# A nanobody interface on an alphaproteobacterial ABM domain

The target is an ABM domain-containing protein from Alphaproteobacteria, and the sequence used here may be one domain of it. The site is mostly helical, with smaller contributions from strands and loops, and it mixes hydrophobic side chains with polar and charged ones. Every structure and outcome described here is computed, and none rests on a binding measurement.

Target sequence: MYFCLSKVEFESKKSMEVLSSYSDTLAKEKGDELGILMRYRVDISENTGIVVFIYENKKDFEKHYNESIKESIDMLKTQGHWIQLNHGDIKSFTVNNNKIKLDFIDQ

Starting nanobody sequence: QVQLQESGGGLVQAGGSLRLTCALSERAAGAFIYGWFRQPPGKEREFVASLTVFYSVRHYTDSVKGRFTISRDNAENTLYLQMNSLKTEDTAVYYCAALNPGYSTDLSDADYWGQGTQVTVSS

Backbone model:
Amino acid sequence: MYFCLSKVEFESKKSMEVLSSYSDTLAKEKGDELGILMRYRVDISENTGIVVFIYENKKDFEKHYNESIKESIDMLKTQGHWIQLNHGDIKSFTVNNNKIKLDFIDQ
Amino acid sequence: QVQLQESGGGLVQAGGSLRLTCALSERAAGAFIYGWFRQPPGKEREFVASLTVFYSVRHYTDSVKGRFTISRDNAENTLYLQMNSLKTEDTAVYYCAALNPGYSTDLSDADYWGQGTQVTVSS
């Protein structure tokens, strides 16, 4: 599995609310097609948020990056937002209760 | 000050193809939703297609699905509408539009509009 973290410091509270809500909606519509296994968003302040993506493999991340994330970063920066992207292979994953079941598929 | 400029319109036979081009200014190139509207003779302006930067989501009005393709070239700051299998009912003035990140997600509220380009489809 492959991990991606997007941290964004938005220019305003209003832009964070609008862009984050719309991004949540579009992720529901398109996320499966892009190989996104899990996505969640955290508001860490009034103008700063984090989105985490988990993909089945690095190839799915590269597809999502090339089709959308790269252009989204450019758009956000052009509008005065700050954004940092971190990504990598998931080397360890632990679920400590039976409320979530994960089945890994060999690639 | 012109932020969006359409080109590529003209007269075409039914069944033919046209490619509309929308040149985006640096200011308009930072938008998060782009799209095309059209105004048929004697009718109100209607939605044709949109492209949202997030997740690269494309939407089309039902009458153009499978015939029209919206695309964008970031390096050239250019939005396109490829129109195939044109019909006489596609005759309209075509407008490009761009919506900045703000408090609207409805492209009809776009911040920037082009001047329009005429497309005429003859039988």

Numbering is sequential along each chain and follows no antibody scheme. In the starting model, the binder's CDR2 lies between the target segments Leu19–Ile36 and His64–Met75. CDR1 meets target Tyr22, Met75 and Gln79, while CDR3 extends to target Lys14. Each trial makes substitutions in the parent sequence, meaning the best binder so far, and is compared with it.

## CDR3 and CDR1

The first trial, Tyr103Arg in CDR3, is predicted to be deleterious. The binder's tyrosine packs against target Lys14, whereas the arginine variant cannot be placed with confidence. An aromatic ring suits the aliphatic stem of a lysine, and a second positive charge there may be repelled.

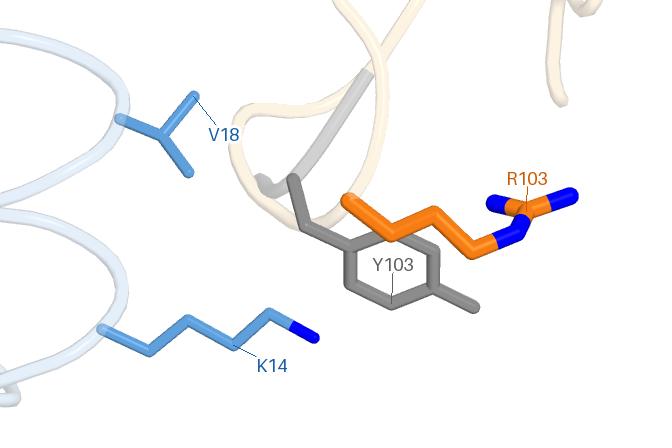
Tyr103Arg near target Lys14 and Val18, with the old side chain in gray, the new one in orange and target residues in blue. These views use one predicted model apiece and draw its polar contacts as dashes; the text counts only contacts that most of the models share.

Gly30Tyr/Tyr103Trp/Thr105Ser brings a large predicted loss. In the parent sequence, the Gly30 backbone hydrogen-bonds to target Gln79, and binder Tyr103 and Thr105 rest on target Lys14 and Tyr22, respectively. The variant has no reliable pose. Added bulk at the first two positions or the missing methyl group at the third could be responsible.

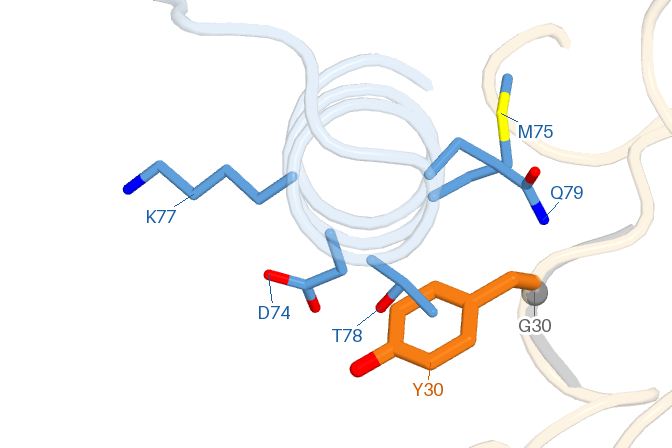
Gly30Tyr, overlaid on the parent pose, near target Asp74, Met75, Thr78 and Gln79.

Gly30Pro/Phe32Tyr/Thr52Ser is predicted to bind better. Binder Pro30 exchanges the backbone hydrogen bond to target Gln79 for packing on target Thr78, and binder Tyr32 keeps the phenylalanine's contacts with target Leu19, Tyr22 and Met75. Where Thr52 packed on target Tyr22 and Leu26, the serine hydrogen-bonds to that tyrosine, which binder Phe54 now also touches. Proline may stiffen CDR1 and serine may make room, but their contributions cannot be separated. All three substitutions enter the parent sequence.

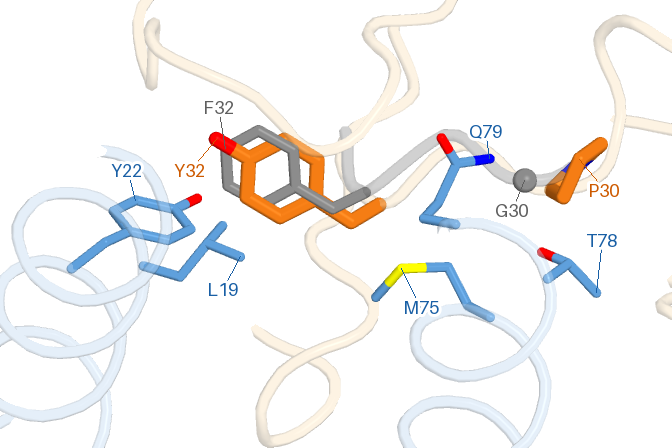
Phe32Tyr and Gly30Pro beside target Leu19, Tyr22, Met75, Thr78 and Gln79.

## The tip of CDR2

Ser56Asp is predicted to destabilize the complex strongly. The serine's backbone hydrogen-bonds to target Lys30, and no dependable model emerges with aspartate. Although an acid might seem a good partner for that lysine, target Glu67 is also close and may repel it.

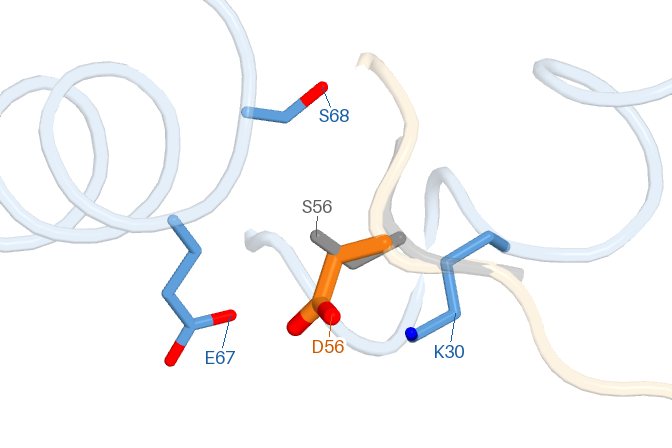
Ser56Asp, superimposed on the parent pose, with target Lys30, Glu67 and Ser68.

With Tyr55Lys, predicted affinity is much lower. Binder Tyr55 occupies a pocket lined by target Ser23, Leu26, Ala27, Lys30, Leu34, Ile36, Phe53 and His64. It also hydrogen-bonds to target Arg39 and, through its backbone, to target Ser68. The lysine variant's position is unresolved, plausibly because a flexible cation fits poorly in a largely hydrophobic cavity next to an arginine.

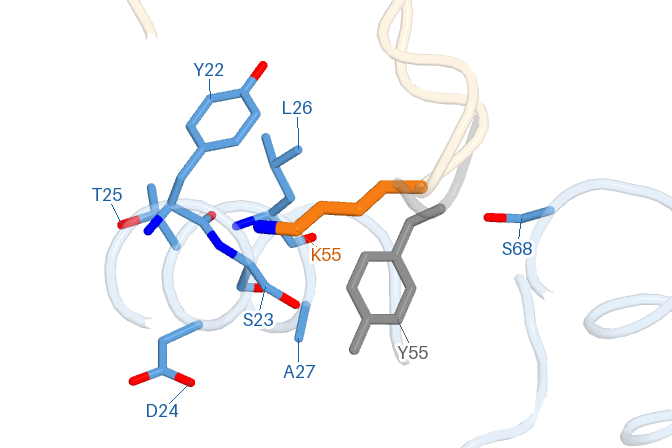
Tyr55Lys, placed on the parent pose, with target Tyr22 through Ala27 and Ser68.

The combination Val53Asn/Tyr55Trp/Gly102Val is predicted to bind far worse. Binder Val53 packs on target Glu71 and Ser72 and makes a backbone hydrogen bond to target Ser68, while binder Gly102 only grazes target Val18. The variant gives no trustworthy arrangement to compare. Tryptophan is wider than tyrosine and lacks its hydroxyl, so a poor fit in the pocket is one possible cause among the three changes.

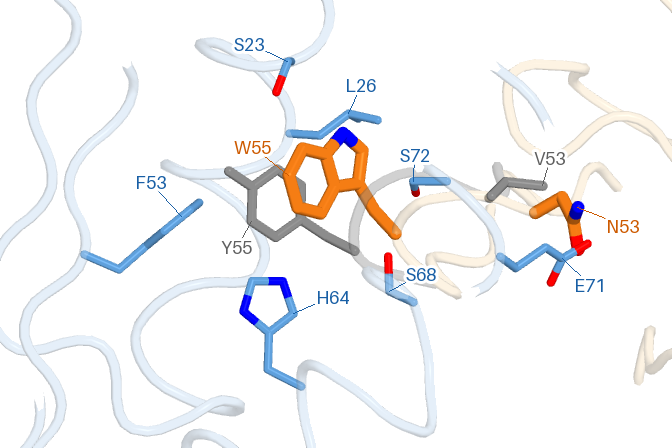
Tyr55Trp and Val53Asn, overlaid on the parent pose, with target Ser23, Leu26, Phe53, His64, Ser68, Glu71 and Ser72.

Ser56Phe gives a predicted loss. The backbone hydrogen bond to target Lys30 disappears, and the ring merely brushes target Glu67 and Ser68. Binder Ser52 also loses its bond to target Tyr22. A bulky hydrophobe appears to disturb the loop while finding little to pack on in these polar surroundings.

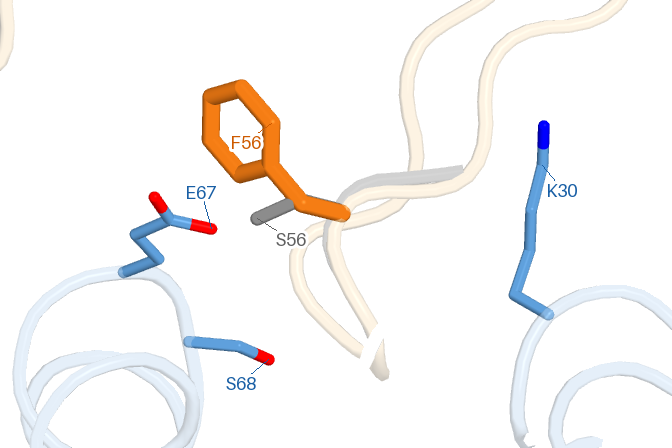
Ser56Phe beside target Lys30, Glu67 and Ser68.

## CDR2 and the adjoining loops

Ile33Glu/Tyr34Trp/Tyr55Trp is predicted to be highly deleterious. In the parent sequence, Ile33 packs on target Tyr22 and binder Tyr34 scarcely reaches target Glu71. How the variant would sit is uncertain. It puts a charge at a hydrophobic contact and again enlarges the residue in the pocket, either of which might account for the result.

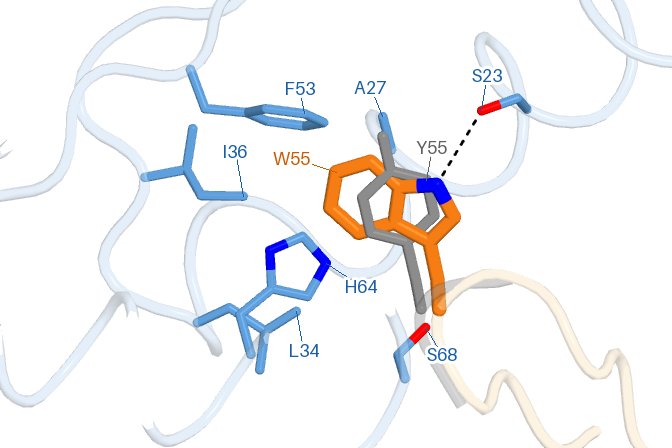
Tyr55Trp among target Ser23, Ala27, Leu34, Ile36, Phe53, His64 and Ser68.

For Ser52Tyr/Val53Lys/Pro101Tyr, predicted affinity falls sharply. The substitutions replace the serine bonded to target Tyr22, the valine against target Glu71 and Ser72, and the proline on target Met75 and Gln79. No convincing pose is found, so there is no evidence that the lysine pairs with target Glu71. Enlarging all three side chains may crowd the interface.

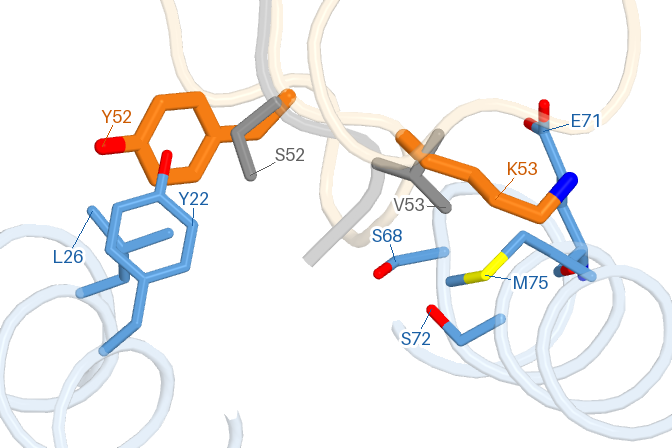
Val53Lys and Ser52Tyr, superimposed on the parent pose, with target Tyr22, Leu26, Ser68, Glu71, Ser72 and Met75.

Val53Thr is predicted to stabilize the complex. Threonine keeps the valine's packing on target Glu71 and Ser72 and its backbone bond to target Ser68, and adds a backbone bond to target Ser72. Elsewhere, binder Pro30 packs on target Asp74 and binder Tyr34 hydrogen-bonds to target Glu71, although the bond from binder Ser52 to target Tyr22 lapses. Threonine has nearly the shape of valine, and its greater polarity probably suits this stretch of helix. Thr53 is carried forward in the parent sequence.

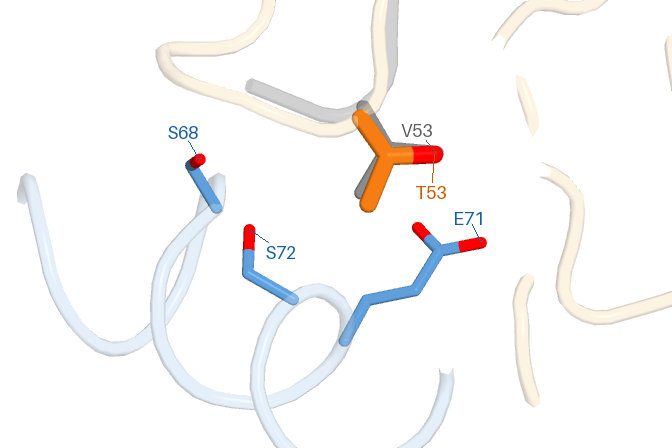
Val53Thr against target Ser68, Glu71 and Ser72.

Ser52Tyr, on its own, is predicted to bind worse. The serine now has only marginal contact with target Tyr22 and Leu26, whereas the tyrosine packs on both. The added packing does not explain the loss, although the ring may carry a steric cost at the base of CDR2.

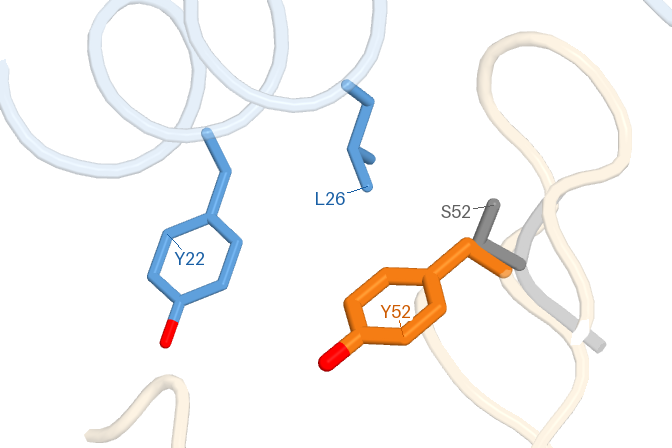
Ser52Tyr next to target Tyr22 and Leu26.

Tyr55Trp/Val57Ala/Tyr103Phe produces a large predicted loss. By this stage, binder Tyr103 hydrogen-bonds to target Ser12 and packs on target Lys14 and Ser15, while binder Val57 covers target Leu26 and Lys30. The variant, which cannot be reliably positioned, removes both tyrosine hydroxyls and trims the valine. Every variant with Trp55 has been predicted to fare much worse, but none isolates that substitution.

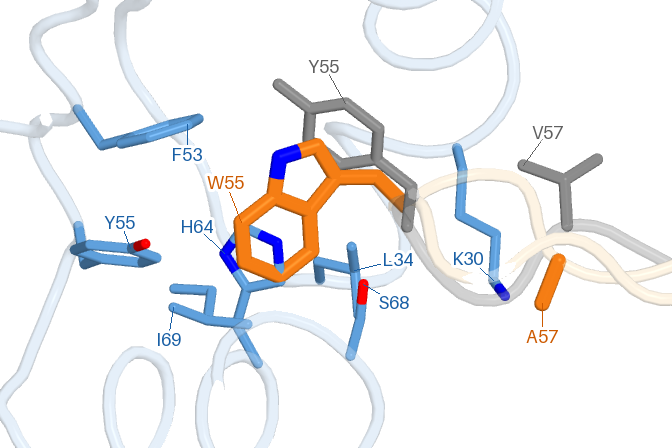
Tyr55Trp and Val57Ala, overlaid on the parent pose, with the target's Lys30, Leu34, Phe53, Tyr55, His64, Ser68 and Ile69.

## Polar positions around the site

Asn100Asp in CDR3 lowers predicted affinity. The asparagine just reaches target Gln79, and the aspartate makes no persistent contact. Binder Pro30 shifts from target Asp74 to Thr78, and binder Tyr34 loses its bond to target Glu71. The effect therefore seems indirect, perhaps arising from how the new charge affects the neighbouring loops.

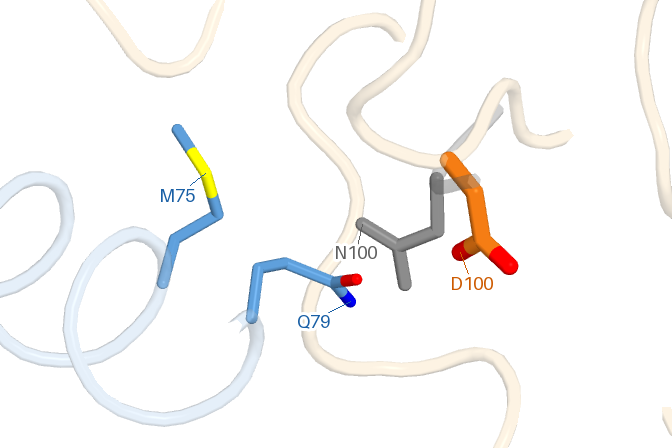
Asn100Asp near target Met75 and Gln79.

Tyr34Gln/Ser52Arg/Ser56Arg is predicted to destabilize the complex. Binder Arg52 packs on target Tyr22 and Leu26. Binder Arg56 keeps the serine's hydrogen bonds to target Lys30 and the target Glu67 backbone, and adds a salt bridge to target Glu71. However, binder Gln34 does not maintain the tyrosine's bond to that glutamate, binder Thr53 loses its backbone bonds to target Ser68 and Ser72, and binder Pro30 again moves from target Asp74 to Thr78. The new ion pair apparently does not make up for the disruption.

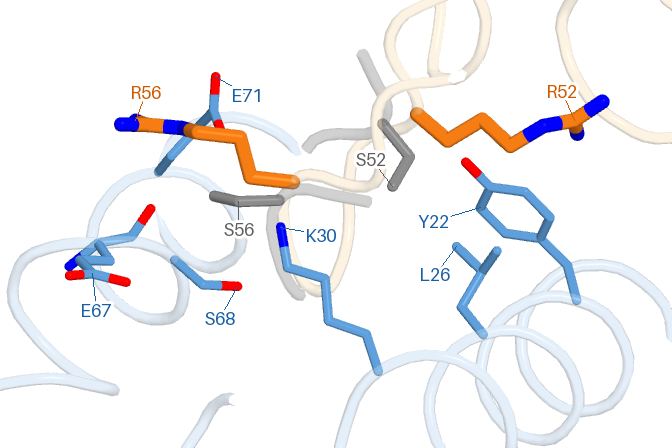
Ser56Arg and Ser52Arg with target Tyr22, Leu26, Lys30, Glu67, Ser68 and Glu71.

The predicted effect of Tyr32Asn/Arg58Ser/Tyr103Pro is strongly deleterious. Binder Arg58 lies near the like charge of target Lys30, so serine could relieve some repulsion. The other substitutions, however, remove the ring on target Leu19, Tyr22 and Met75 and the ring by target Ser12, Lys14 and Ser15. With no credible pose for the variant, any benefit at binder position 58 remains unknown.

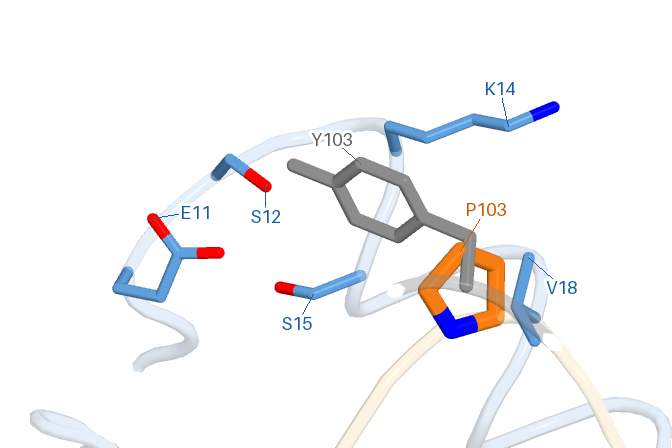
Tyr103Pro, placed on the parent pose, with target Glu11, Ser12, Lys14, Ser15 and Val18.

## The pocket and the surface around target Met75

Tyr55Leu is predicted to bind much worse. The tyrosine reaches target Leu34, Ile36 and Phe53 and bonds to target Arg39, while the leucine variant's placement is undetermined. Hydrophobicity alone seems insufficient, since leucine is shorter, is not planar and has no hydroxyl.

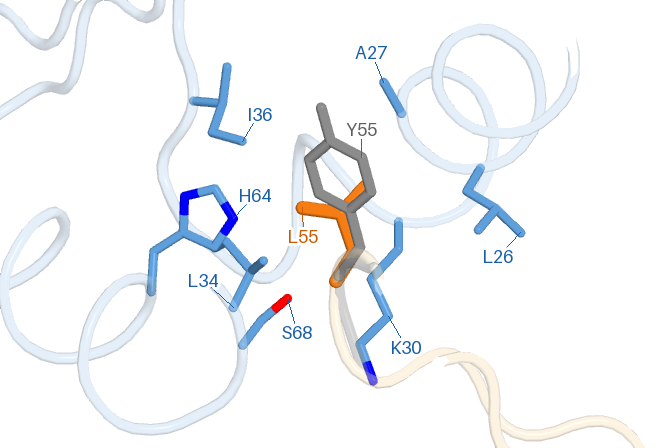
Tyr55Leu among target Leu26, Ala27, Lys30, Leu34, Ile36, His64 and Ser68.

Pro101Ile yields a predicted gain. The proline by now only skims target Gln79, and the isoleucine has no lasting target contact, so direct packing does not explain the result. Instead, binder Pro30 gains packing on target Thr78 and a backbone bond to target Gln79, and binder Tyr32 hydrogen-bonds to target His81, while the bond from binder Tyr34 to target Glu71 is lost. The change in CDR3 may allow CDR1 to settle more favorably. Ile101 joins the parent sequence.

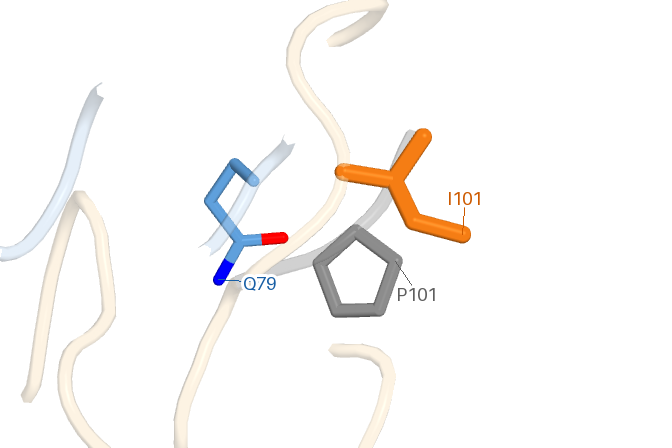
Pro101Ile near target Gln79.

With Tyr55Asn, the complex is predicted to be far less stable. The tyrosine still fills its pocket and bonds to target Arg39, but the asparagine variant yields no well-defined complex. An amide can form hydrogen bonds, yet this one is probably too short to reach the arginine and too polar for the pocket's lining.

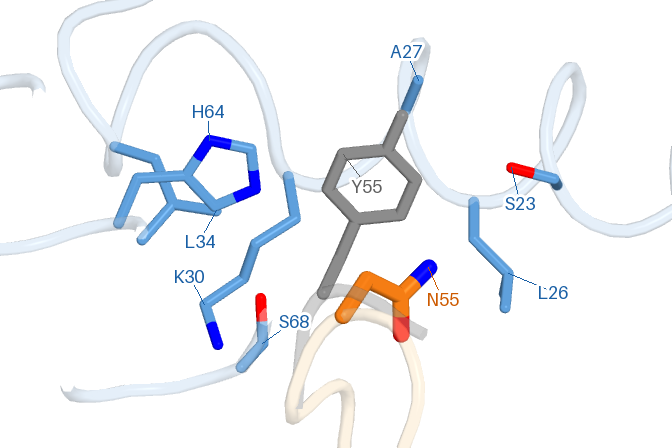
Tyr55Asn, superimposed on the parent pose, with target Ser23, Leu26, Ala27, Lys30, Leu34, His64 and Ser68.

Tyr32Ala/Ser52Leu/Thr53Tyr results in a steep predicted loss. In the parent sequence, Tyr32 packs on target Leu19, Met75 and Gln79 and bonds to target His81. Binder Ser52 is once more bonded to target Tyr22, and binder Thr53 fits against target Glu71, Ser72 and Met75. The variant's binding mode is unclear, but it plausibly leaves a gap under CDR1 while overfilling the space by CDR2.

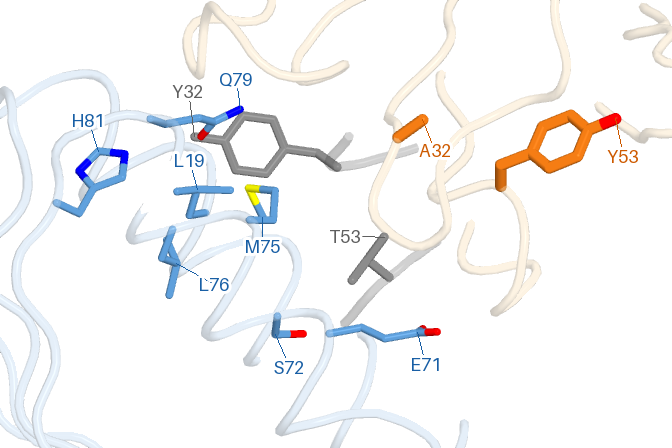
Tyr32Ala and Thr53Tyr with target Leu19, Glu71, Ser72, Met75, Leu76, Gln79 and His81.

## The resulting complex

The best design overall carries Gly30Pro/Phe32Tyr/Thr52Ser/Val53Thr/Pro101Ile. It is predicted to bind far better than the starting nanobody, and its interface is modelled with confidence.

Final nanobody sequence: QVQLQESGGGLVQAGGSLRLTCALSERAAPAYIYGWFRQPPGKEREFVASLSTFYSVRHYTDSVKGRFTISRDNAENTLYLQMNSLKTEDTAVYYCAALNIGYSTDLSDADYWGQGTQVTVSS

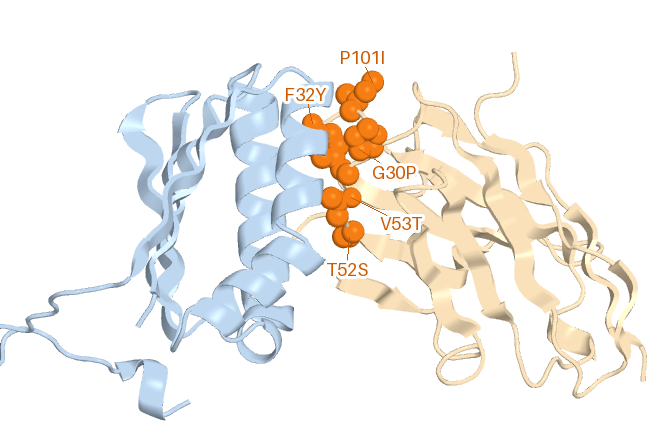
The whole final complex, with the target in pale blue, the binder in pale orange and the side chains that differ from the start as orange spheres.

## What the target asks of a binder

The predictions favor a binder anchored by Tyr55, whose ring fills the pocket around target Leu26, Leu34, Ile36 and Phe53 and whose hydroxyl can reach target Arg39. Lysine, leucine and asparagine each bring a large predicted loss there, as does every combination containing tryptophan. Beside this anchor, binder Phe54 covers target Leu19, Met75 and Leu76, and binder Val57 rests on target Leu26 and Lys30, although neither was varied alone.

Around these hydrophobic residues, the predictions favor small hydroxyl-bearing side chains in the binder: Ser52 by target Tyr22, Thr53 against target Glu71 and Ser72, and Ser56 by target Lys30. In CDR1, the favored design has Pro30 and an aromatic Tyr32 on the target surface around Met75 and Gln79. In CDR3, it keeps Tyr103 against target Lys14 and a neutral Asn100, with Ile101 apparently helping indirectly. Binder His59 and Asn74 add hydrogen bonds to target Glu29 and Glu71, respectively, but were not varied.

The predictions argue against bulky side chains at binder positions 52 and 56, aspartate at 56 or 100, and arginine at 103. Extra packing or a new salt bridge does not by itself ensure a predicted gain, and the models favor changes that preserve the close fit of CDR2.